Engineer: This site asks a binder to satisfy an exposed strand backbone, cover the hydrophobic side chains between that strand and a helix, and accommodate both positive and negative charges nearby. The target is a ubiquitin-like domain-containing protein from Cyanophyceae, possibly just one domain of it, and the binder is a nanobody.

The target sequence is MSGSISLVIRSADQTRKASVTLPKNLSVEELVQATQQRWNLPNKTSYAVRVERTGQQLDPGTTLGTVGVMENDVLEVYPILEAG

The starting nanobody is QVQLVESGGGLVQAGGSLRLSCAASGSIRRILRNGWYRQAPGKQRELVAAINSGGTTRYADSVKGRFTISRGNAKNTVYLQMNSLSVEDTAVYYCAAIVLSETDDPYVDVWDFYWGQGTQVTVSS

Computed backbone of the complex, before any changes:
């Protein structure tokens, strides 16, 4: 679990895209936080991550190395509806 | 190209304190996240503490309340203050960063991850 993985991160509206190389022990929650910061996504909105290839939503408490993503997978970052 | 250099490791008695430093240099457009990781013999490298560009911090449960990650006055420097150390904290500690890379193409968003060389922390009983 000490290696890295190269991925594409894409916004749900497809206006933002990033090519990334990240450590496999980075958590999904940390990926979301970095994405929110980089793209100035609203702080009041919660975001989740889905693998485009499989449609699987990733558990924020898991790491990139344990969730079954593959090299060059596209991860979609999308808003989750919250009471607000 | 980005380089991360750790310092401040060493031998310390249980209950003691150490402060680790990490300086980043090179072609850095923006650091999106700094982290401290550690790896004990026979174990996986684990996140210890992280701080994002907005100042939000996260800590592993095993170090919460004892360790503090912070930014220095220098733009690309981070620290890990380690208090109340125990033998279980013995490990190589690595500074890490997610960096928004400078590119020739302004339409390409590229994030790269970097590690430092690591610094040994040894806590004796």
């Amino acid at each position: 679990m000490s290696g890295s993985i190269s991925l594409v991160i894409r916004s749900a509206d497809q206006t933002r895209k990033a090519s990334v190389t990240l450590p496999k022990n980075l958590s999904v929650e940390e990926l979301v936080q970095a994405t929110q910061q980089r793209w100035n996504l609203p702080n009041k909105t919660s975001y989740a991550v889905r693998v485009e290839r499989t449609g699987q939503q990733l558990d924020p408490g898991t790491t990139l190395g344990t969730v079954g993503v593959m090299e060059n997978d596209v991860l979609e970052v999308y808003p989750i509806l919250e009471a607000g | 190209q980005v380089q991360l250099v750790e310092s401040g490791g060493g031998l310390v008695q249980a209950g003691g304190s150490l402060r680790l430093s990490c300086a980043a240099s090179g072609s850095i457009r923006r650091i999106l996240r700094n982290g401290w990781y550690r790896q004990a013999p026979g174990k996986q490298r684990e996140l210890v503490a992280a701080i994002n560009s907005g100042g939000t911090t996260r800590y592993a449960d095993s170090v919460k309340g004892r360790f503090t990650i912070s930014r220095g006055n220098a733009k690309n420097t981070v620290y890990l203050q380690m208090n109340s150390l125990s033998v279980e904290d013995t490990a190589v500690y690595y500074c890490a960063a997610i960096v928004l890379s400078e590119t020739d193409d302004p339409y390409v968003d590229v994030w790269d991850f970097y590690w430092g060389q690591g610094t040994q922390v040894t806590v004796s009983s």

Analyst: All the structures and binding effects here are computed, with each outcome reflecting how a structure predictor rates the interface rather than any measurement. Numbering runs sequentially along each chain, with no antibody scheme. Every swap is in the binder, and each variant is compared with the baseline, the best design so far.

Engineer: What do p.Gly54Glu in CDR2 and p.Asp109Thr in CDR3 do?

Analyst: Predicted affinity falls sharply. In the baseline, Asp109 forms a salt bridge with target Arg38 and a hydrogen bond with target Trp39, while Gly54 only grazes target Gln37. Threonine cannot supply that charge, and glutamate may crowd CDR2, but the variant has no reliable pose to show which matters.

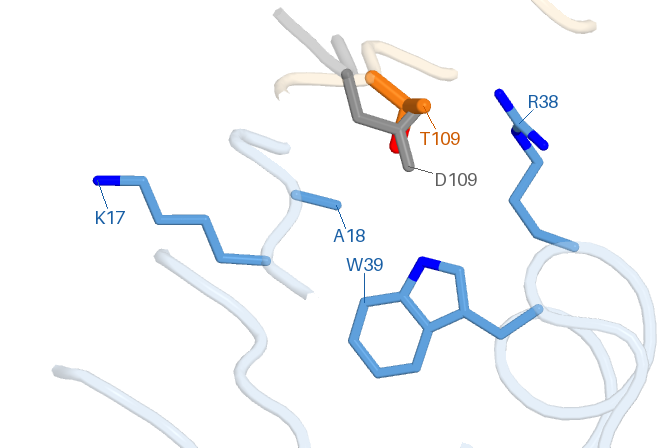
Close-up of p.Asp109Thr, with the old side chain gray, the new one orange, and target Lys17, Ala18, Arg38 and Trp39 blue. Dashes in these pictures mark polar contacts in a single prediction; the description keeps to bonds found in a majority of the models.

Engineer: How about p.Asn52Ile in CDR2 with p.Trp111Tyr in CDR3?

Analyst: That is a poorer predicted binder, and its placement is uncertain. Baseline Trp111 nestles among target Ile9, Ala18, Val20, Ala34, Thr35 and Arg38, between strand and helix. Tyrosine may fill that space less fully, though replacing Asn52, which rests against target Gln37, could also contribute.

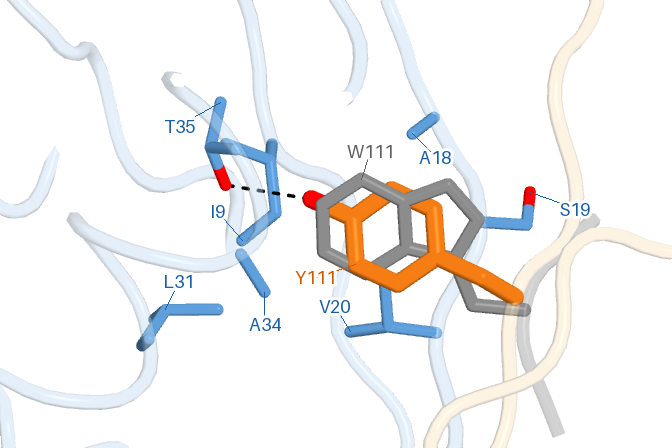
Close-up of p.Trp111Tyr with target Ile9, Ala18, Val20, Ala34 and Thr35.

Engineer: And p.Asp109Glu alone?

Analyst: Predicted affinity is essentially unchanged. Glutamate keeps the same contacts with target Ala18, Ser19, Arg38 and Trp39, suggesting that a longer acid fits in this setting. Framework Arg45 loses a backbone hydrogen bond to target Asn25, and the baseline retains aspartate.

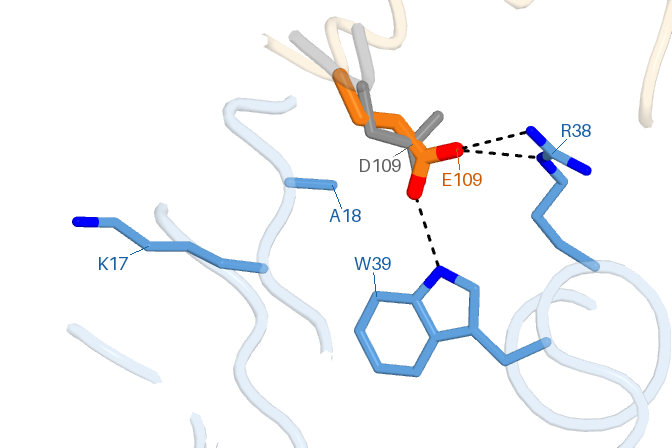
Close-up of p.Asp109Glu with target Lys17, Ala18, Arg38 and Trp39.

Engineer: What happens with p.Asp109His and p.Phe113Met, both in CDR3?

Analyst: The modelled interaction gets much weaker. Histidine offers target Arg38 no negative charge, and methionine replaces the ring that Phe113 lays against target Pro23. Either loss is a plausible cause, but no dependable pose emerges.

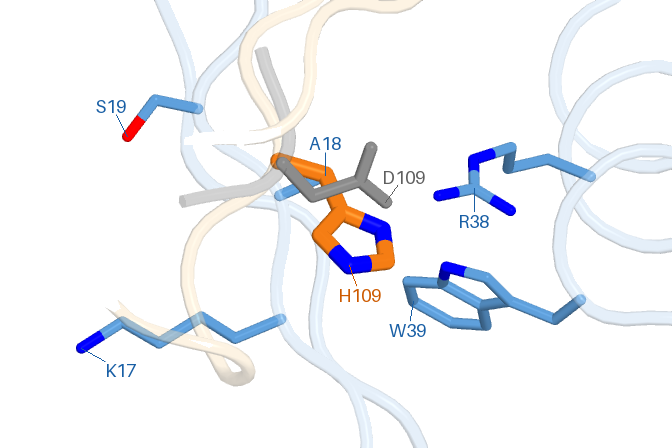
Close-up of p.Asp109His, overlaid on the earlier design's pose, with target Ala18, Arg38 and Trp39.

Engineer: What about p.Gly54Tyr plus p.Trp111Leu?

Analyst: It is far inferior by the score, with no trustworthy placement. Leucine has much less surface than tryptophan for spanning the target's strand and helix, while tyrosine adds bulk near target Gln37. The pair may underfill one spot and overfill another.

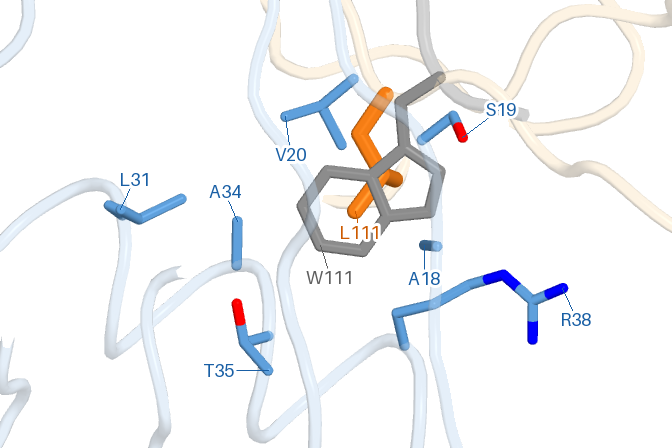
Close-up of p.Trp111Leu with target Ala18, Val20, Ala34, Thr35 and Arg38.

Engineer: How do p.Leu100Tyr and p.Asp109Leu fare in CDR3?

Analyst: Predicted affinity drops steeply. Both original residues meet target Arg38, Leu100 through packing and Asp109 through charge. Arginine's hydrocarbon stem and charged tip suit such a partnership, which these swaps probably disrupt, although the new geometry is unresolved.

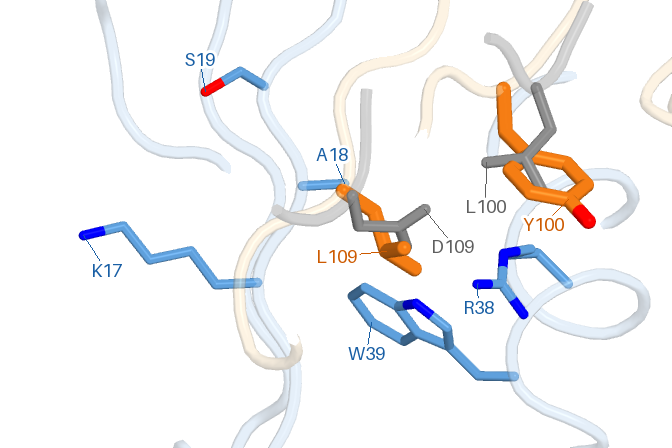
Close-up of p.Asp109Leu and p.Leu100Tyr, overlaid on the earlier design's pose, with target Ala18, Arg38 and Trp39.

Engineer: What comes of p.Arg58Asn in CDR2 with p.Phe113Trp?

Analyst: The modelled interaction gets weaker. Baseline Arg58 lies against target Glu30, and Phe113 pairs its backbone with target Thr21. Asparagine may be too short or tryptophan too bulky, but without a credible pose both remain guesses.

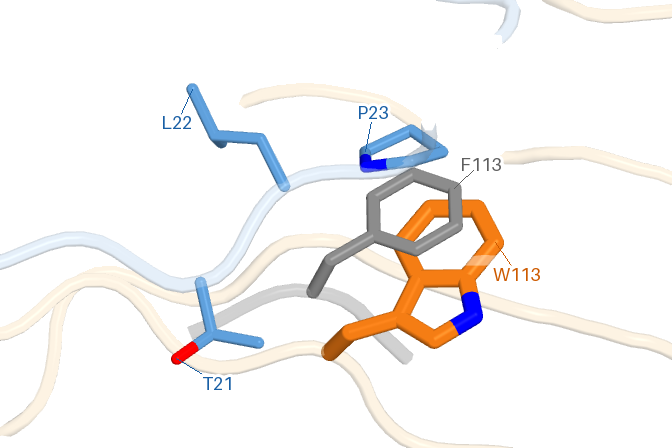
Close-up of p.Phe113Trp with target Thr21, Leu22 and Pro23.

Engineer: And p.Arg33Trp in CDR1?

Analyst: Predicted affinity rises greatly, and this becomes the baseline. Arg33 forms a salt bridge with target Glu30; tryptophan gives that up but still touches Glu30 and also reaches target Pro23 and Leu26. Covering this hydrophobic patch seems worth more than the charge pair. Elsewhere, binder Tyr37 and Asn52 gain hydrogen bonds to target Asn25 and Gln33, respectively.

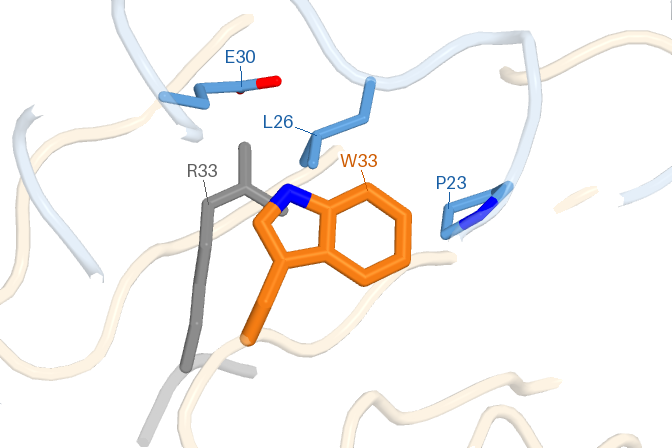
Close-up of p.Arg33Trp with target Pro23, Leu26 and Glu30.

Engineer: What do p.Gly54Pro and p.Asp109Met give?

Analyst: A much poorer predicted binder, with no settled pose. Methionine cannot reproduce the salt bridge from Asp109 to target Arg38, and proline restricts the CDR2 backbone near target Gln37. Either could be responsible.

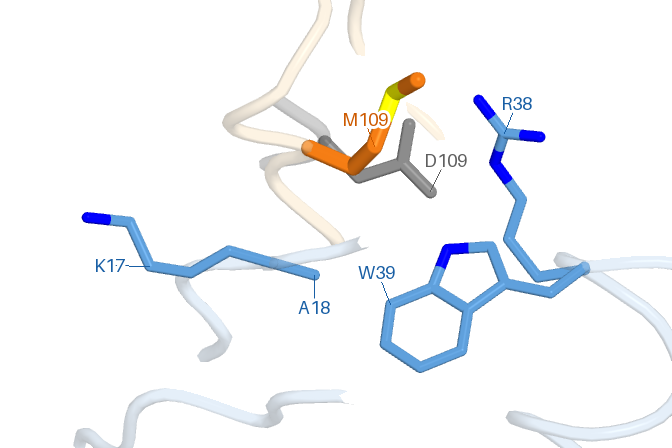
Close-up of p.Asp109Met with target Lys17, Ala18, Arg38 and Trp39.

Engineer: Suppose CDR2 takes p.Asn52His and p.Gly54Asn.

Analyst: The variant is inferior by the score. His52 keeps the hydrogen bond to target Gln33 and adds packing, while Asn54 hydrogen-bonds to target Gln37. However, binder Trp33 loses its packing against target Pro23 and Glu30, and Arg58 loses its bond to the backbone of target Asn25. The local gains may come at the expense of more useful neighbouring contacts.

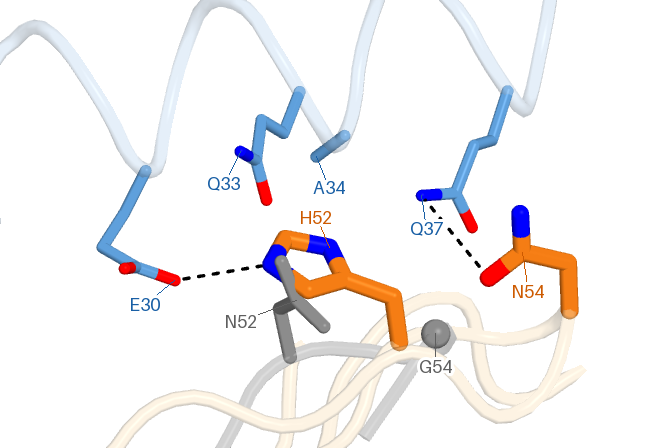
Close-up of p.Asn52His and p.Gly54Asn with target Glu30, Gln33, Ala34 and Gln37.

Engineer: What about p.Trp33Lys with p.Arg58His?

Analyst: Predicted affinity falls a long way, and the pose becomes uncertain. Lysine could in principle pair with target Glu30, but it lacks a broad ring to cover target Pro23 and Leu26. Histidine probably also forfeits the salt bridge that Arg58 makes with that glutamate in this baseline.

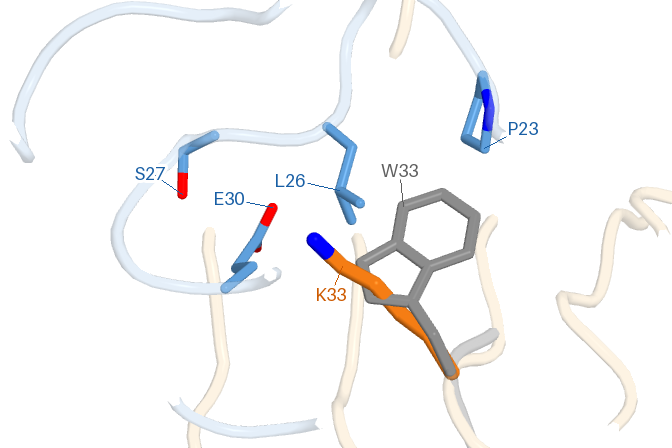
Close-up of p.Trp33Lys, overlaid on the earlier design's pose, with target Pro23, Leu26, Ser27 and Glu30.

Engineer: How does CDR1 respond to p.Arg29Leu and p.Trp33Tyr?

Analyst: The modelled interaction gets far weaker. Leu29 removes a positive charge near target Arg38 and makes no lasting contact. Tyr33 touches target Leu26 and hydrogen-bonds to Glu30 but misses Pro23, and the bonds from binder Tyr37 and Asn52 disappear. The smaller ring may cover the patch too poorly, though its effect is not isolated.

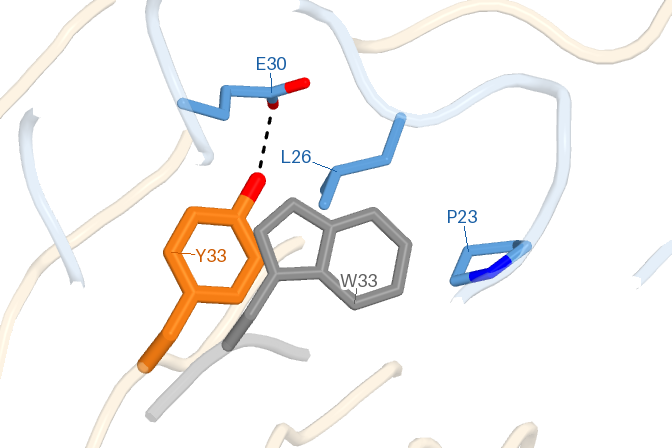
Close-up of p.Trp33Tyr with target Pro23, Leu26 and Glu30.

Engineer: And p.Ile98Val with p.Val108Tyr, in CDR3?

Analyst: This is a better predicted binder, so both swaps carry forward. Val98 keeps isoleucine's contacts with target Leu22 and Pro23 but no longer reaches Leu26. Tyr108 lies against target Lys17 and Ser19, where valine has no consistent contact, and binder Trp33 gains a hydrogen bond to target Glu30. Added strand coverage, extra room for Trp33, or both could explain the gain.

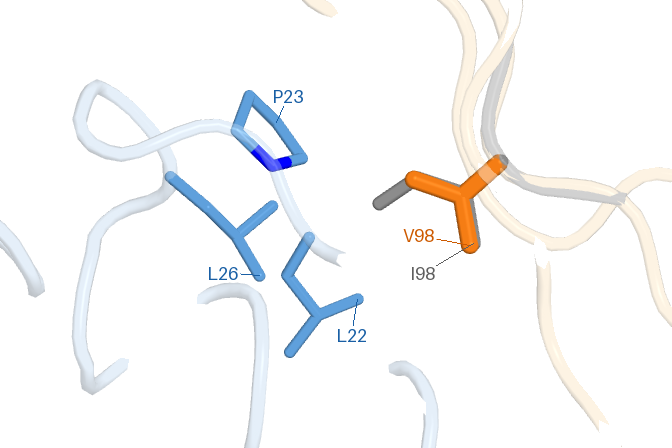
Close-up of p.Ile98Val with target Leu22, Pro23 and Leu26.

Engineer: What follows from p.Trp33Tyr together with p.Tyr108Val?

Analyst: A large fall in predicted affinity. Of tryptophan's target partners, Tyr33 keeps only Leu26, while Val108 merely brushes target Lys17. Binder Val98 also loses target Pro23. Both Tyr33 variants thus miss that proline and fare badly, which suggests that aromatic character alone is insufficient, although each carries a second swap.

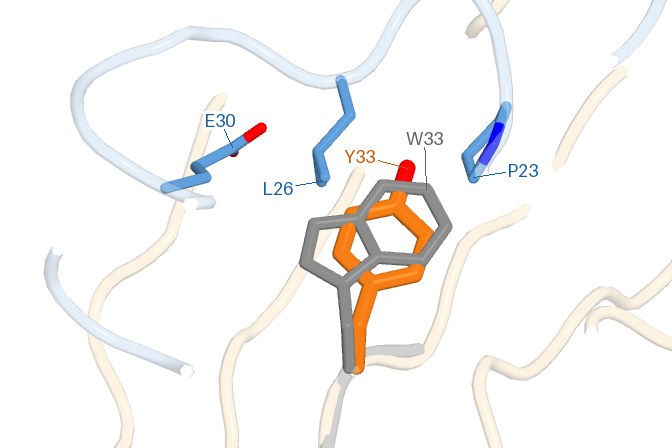
Close-up of p.Trp33Tyr with target Pro23, Leu26 and Glu30.

Engineer: How about p.Arg58Leu and p.Tyr108Lys?

Analyst: That pair is far inferior by the score. Leu58 loses arginine's bonds to target Asn25 and Glu30, and Lys108 hardly reaches target Ser19. The binder shifts, moving Trp33 off target Pro23 and Leu26 and onto Gln37. Losing a polar anchor might cause this, as might adding positive charge near target Lys17.

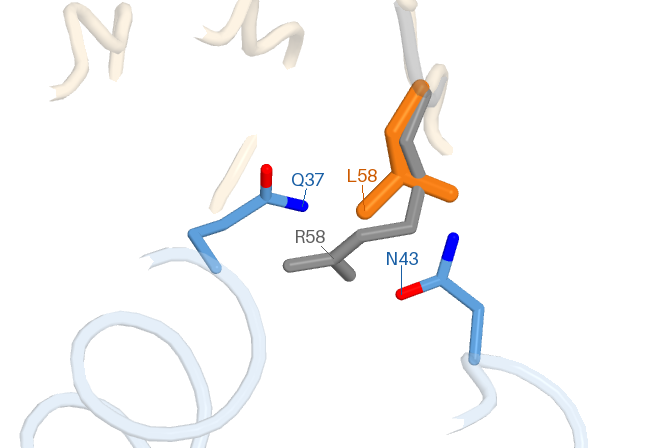
Close-up of p.Arg58Leu, with the old binder overlaid on the new pose, beside target Gln37 and Asn43.

Engineer: What do p.Arg29Ser in CDR1 and p.Pro106Gly in CDR3 do?

Analyst: The modelled interaction gets stronger, and both join the baseline. Ser29 makes no stable contact but removes a likely repulsion with target Arg38. Gly106 forms a backbone hydrogen bond to target Arg16, where proline has no regular partner, perhaps because the loop is freer to bend. Binder Thr103 gains a hydrogen bond to target Arg38, while Asp109 loses its bond to target Trp39. Neither swap can take sole credit.

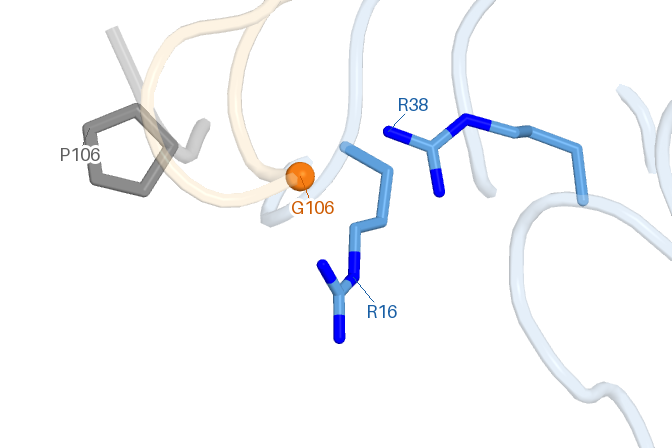
Close-up of p.Pro106Gly, with the old binder overlaid on the new pose, beside target Arg16 and Arg38.

Engineer: And p.Tyr107Asp with p.Val110Asn, in CDR3?

Analyst: Predicted affinity falls. Tyr107 pairs its backbone with target Lys17, whereas Asp107 makes no persistent contact; binder position 110 only skims target Ser19 either way. Binder Ser53, Thr103 and Gly106 lose their hydrogen bonds to the target, although Phe113 gains backbone pairing with target Thr21. These side chains may matter by shaping the loop.

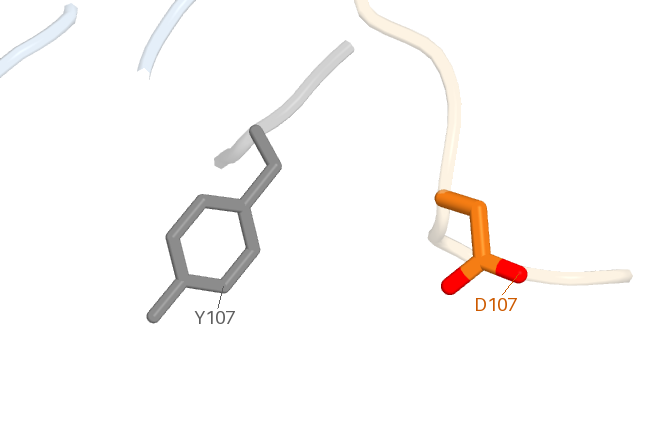
Close-up of p.Tyr107Asp, with the old binder overlaid on the new pose and no target residue near enough to draw.

Engineer: What does p.Asp109Glu do on this baseline?

Analyst: It makes a poorer predicted binder. Glu109 keeps the backbone pairing and the salt bridge with target Arg38, and even adds a hydrogen bond to target Trp39. Yet binder Tyr37 and Thr103 lose their bonds to target Asn25 and Arg38, and Val98 slips off target Pro23. Since the same swap is neutral in the starting design, the extra length may be harder to accommodate in this altered interface.

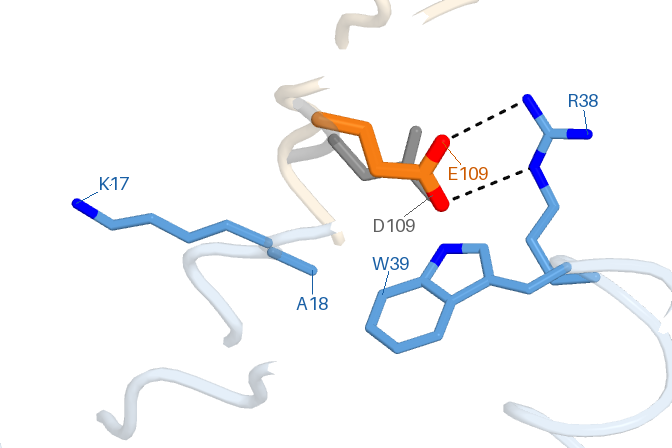
Close-up of p.Asp109Glu with target Lys17, Ala18, Arg38 and Trp39.

Engineer: Which design comes out best overall?

Analyst: The one carrying p.Arg29Ser, p.Arg33Trp, p.Ile98Val, p.Pro106Gly and p.Val108Tyr. It is a far better predicted binder than the start, with a confidently modelled interface.

Its sequence is QVQLVESGGGLVQAGGSLRLSCAASGSISRILWNGWYRQAPGKQRELVAAINSGGTTRYADSVKGRFTISRGNAKNTVYLQMNSLSVEDTAVYYCAAVVLSETDDGYYDVWDFYWGQGTQVTVSS

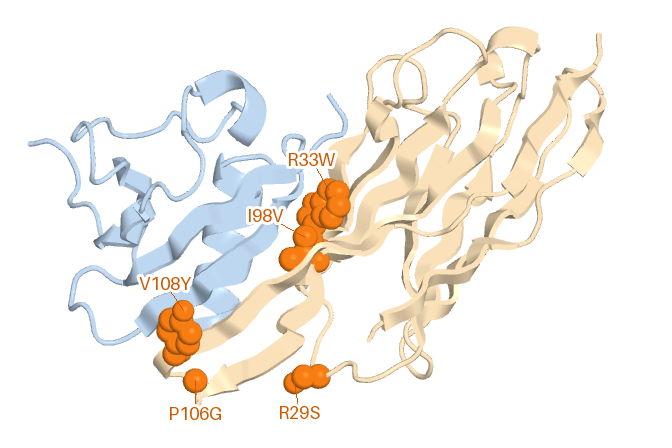
The whole final complex, with the target pale blue, the binder pale orange, and side chains that differ from the start as orange spheres.

Engineer: So what does this target want from a binder?

Analyst: The predictions favor broad rings on its hydrophobic surfaces. Trp33 over target Pro23 and Leu26 is the clearest case, because a single swap isolates its benefit. Trp111 sits between the target's strand and helix, with Val98 and Phe113 packing around target Pro23.

They also favor a CDR3 whose backbone pairs with target Lys17, Ser19 and Thr21, accompanied by flexible Gly106 and aromatic Tyr107 and Tyr108. Around that core they prefer complementary charges: the short acid Asp109 for target Arg38, the long basic Arg58 for target Glu30, and possibly a small neutral residue at binder position 29.

They disfavor smaller side chains at binder positions 33 and 111, removing the charge at 58 or 109, and replacing Gly54, though most of that evidence comes from paired swaps. A new contact appears to help only when it outweighs what it disturbs elsewhere in the interface.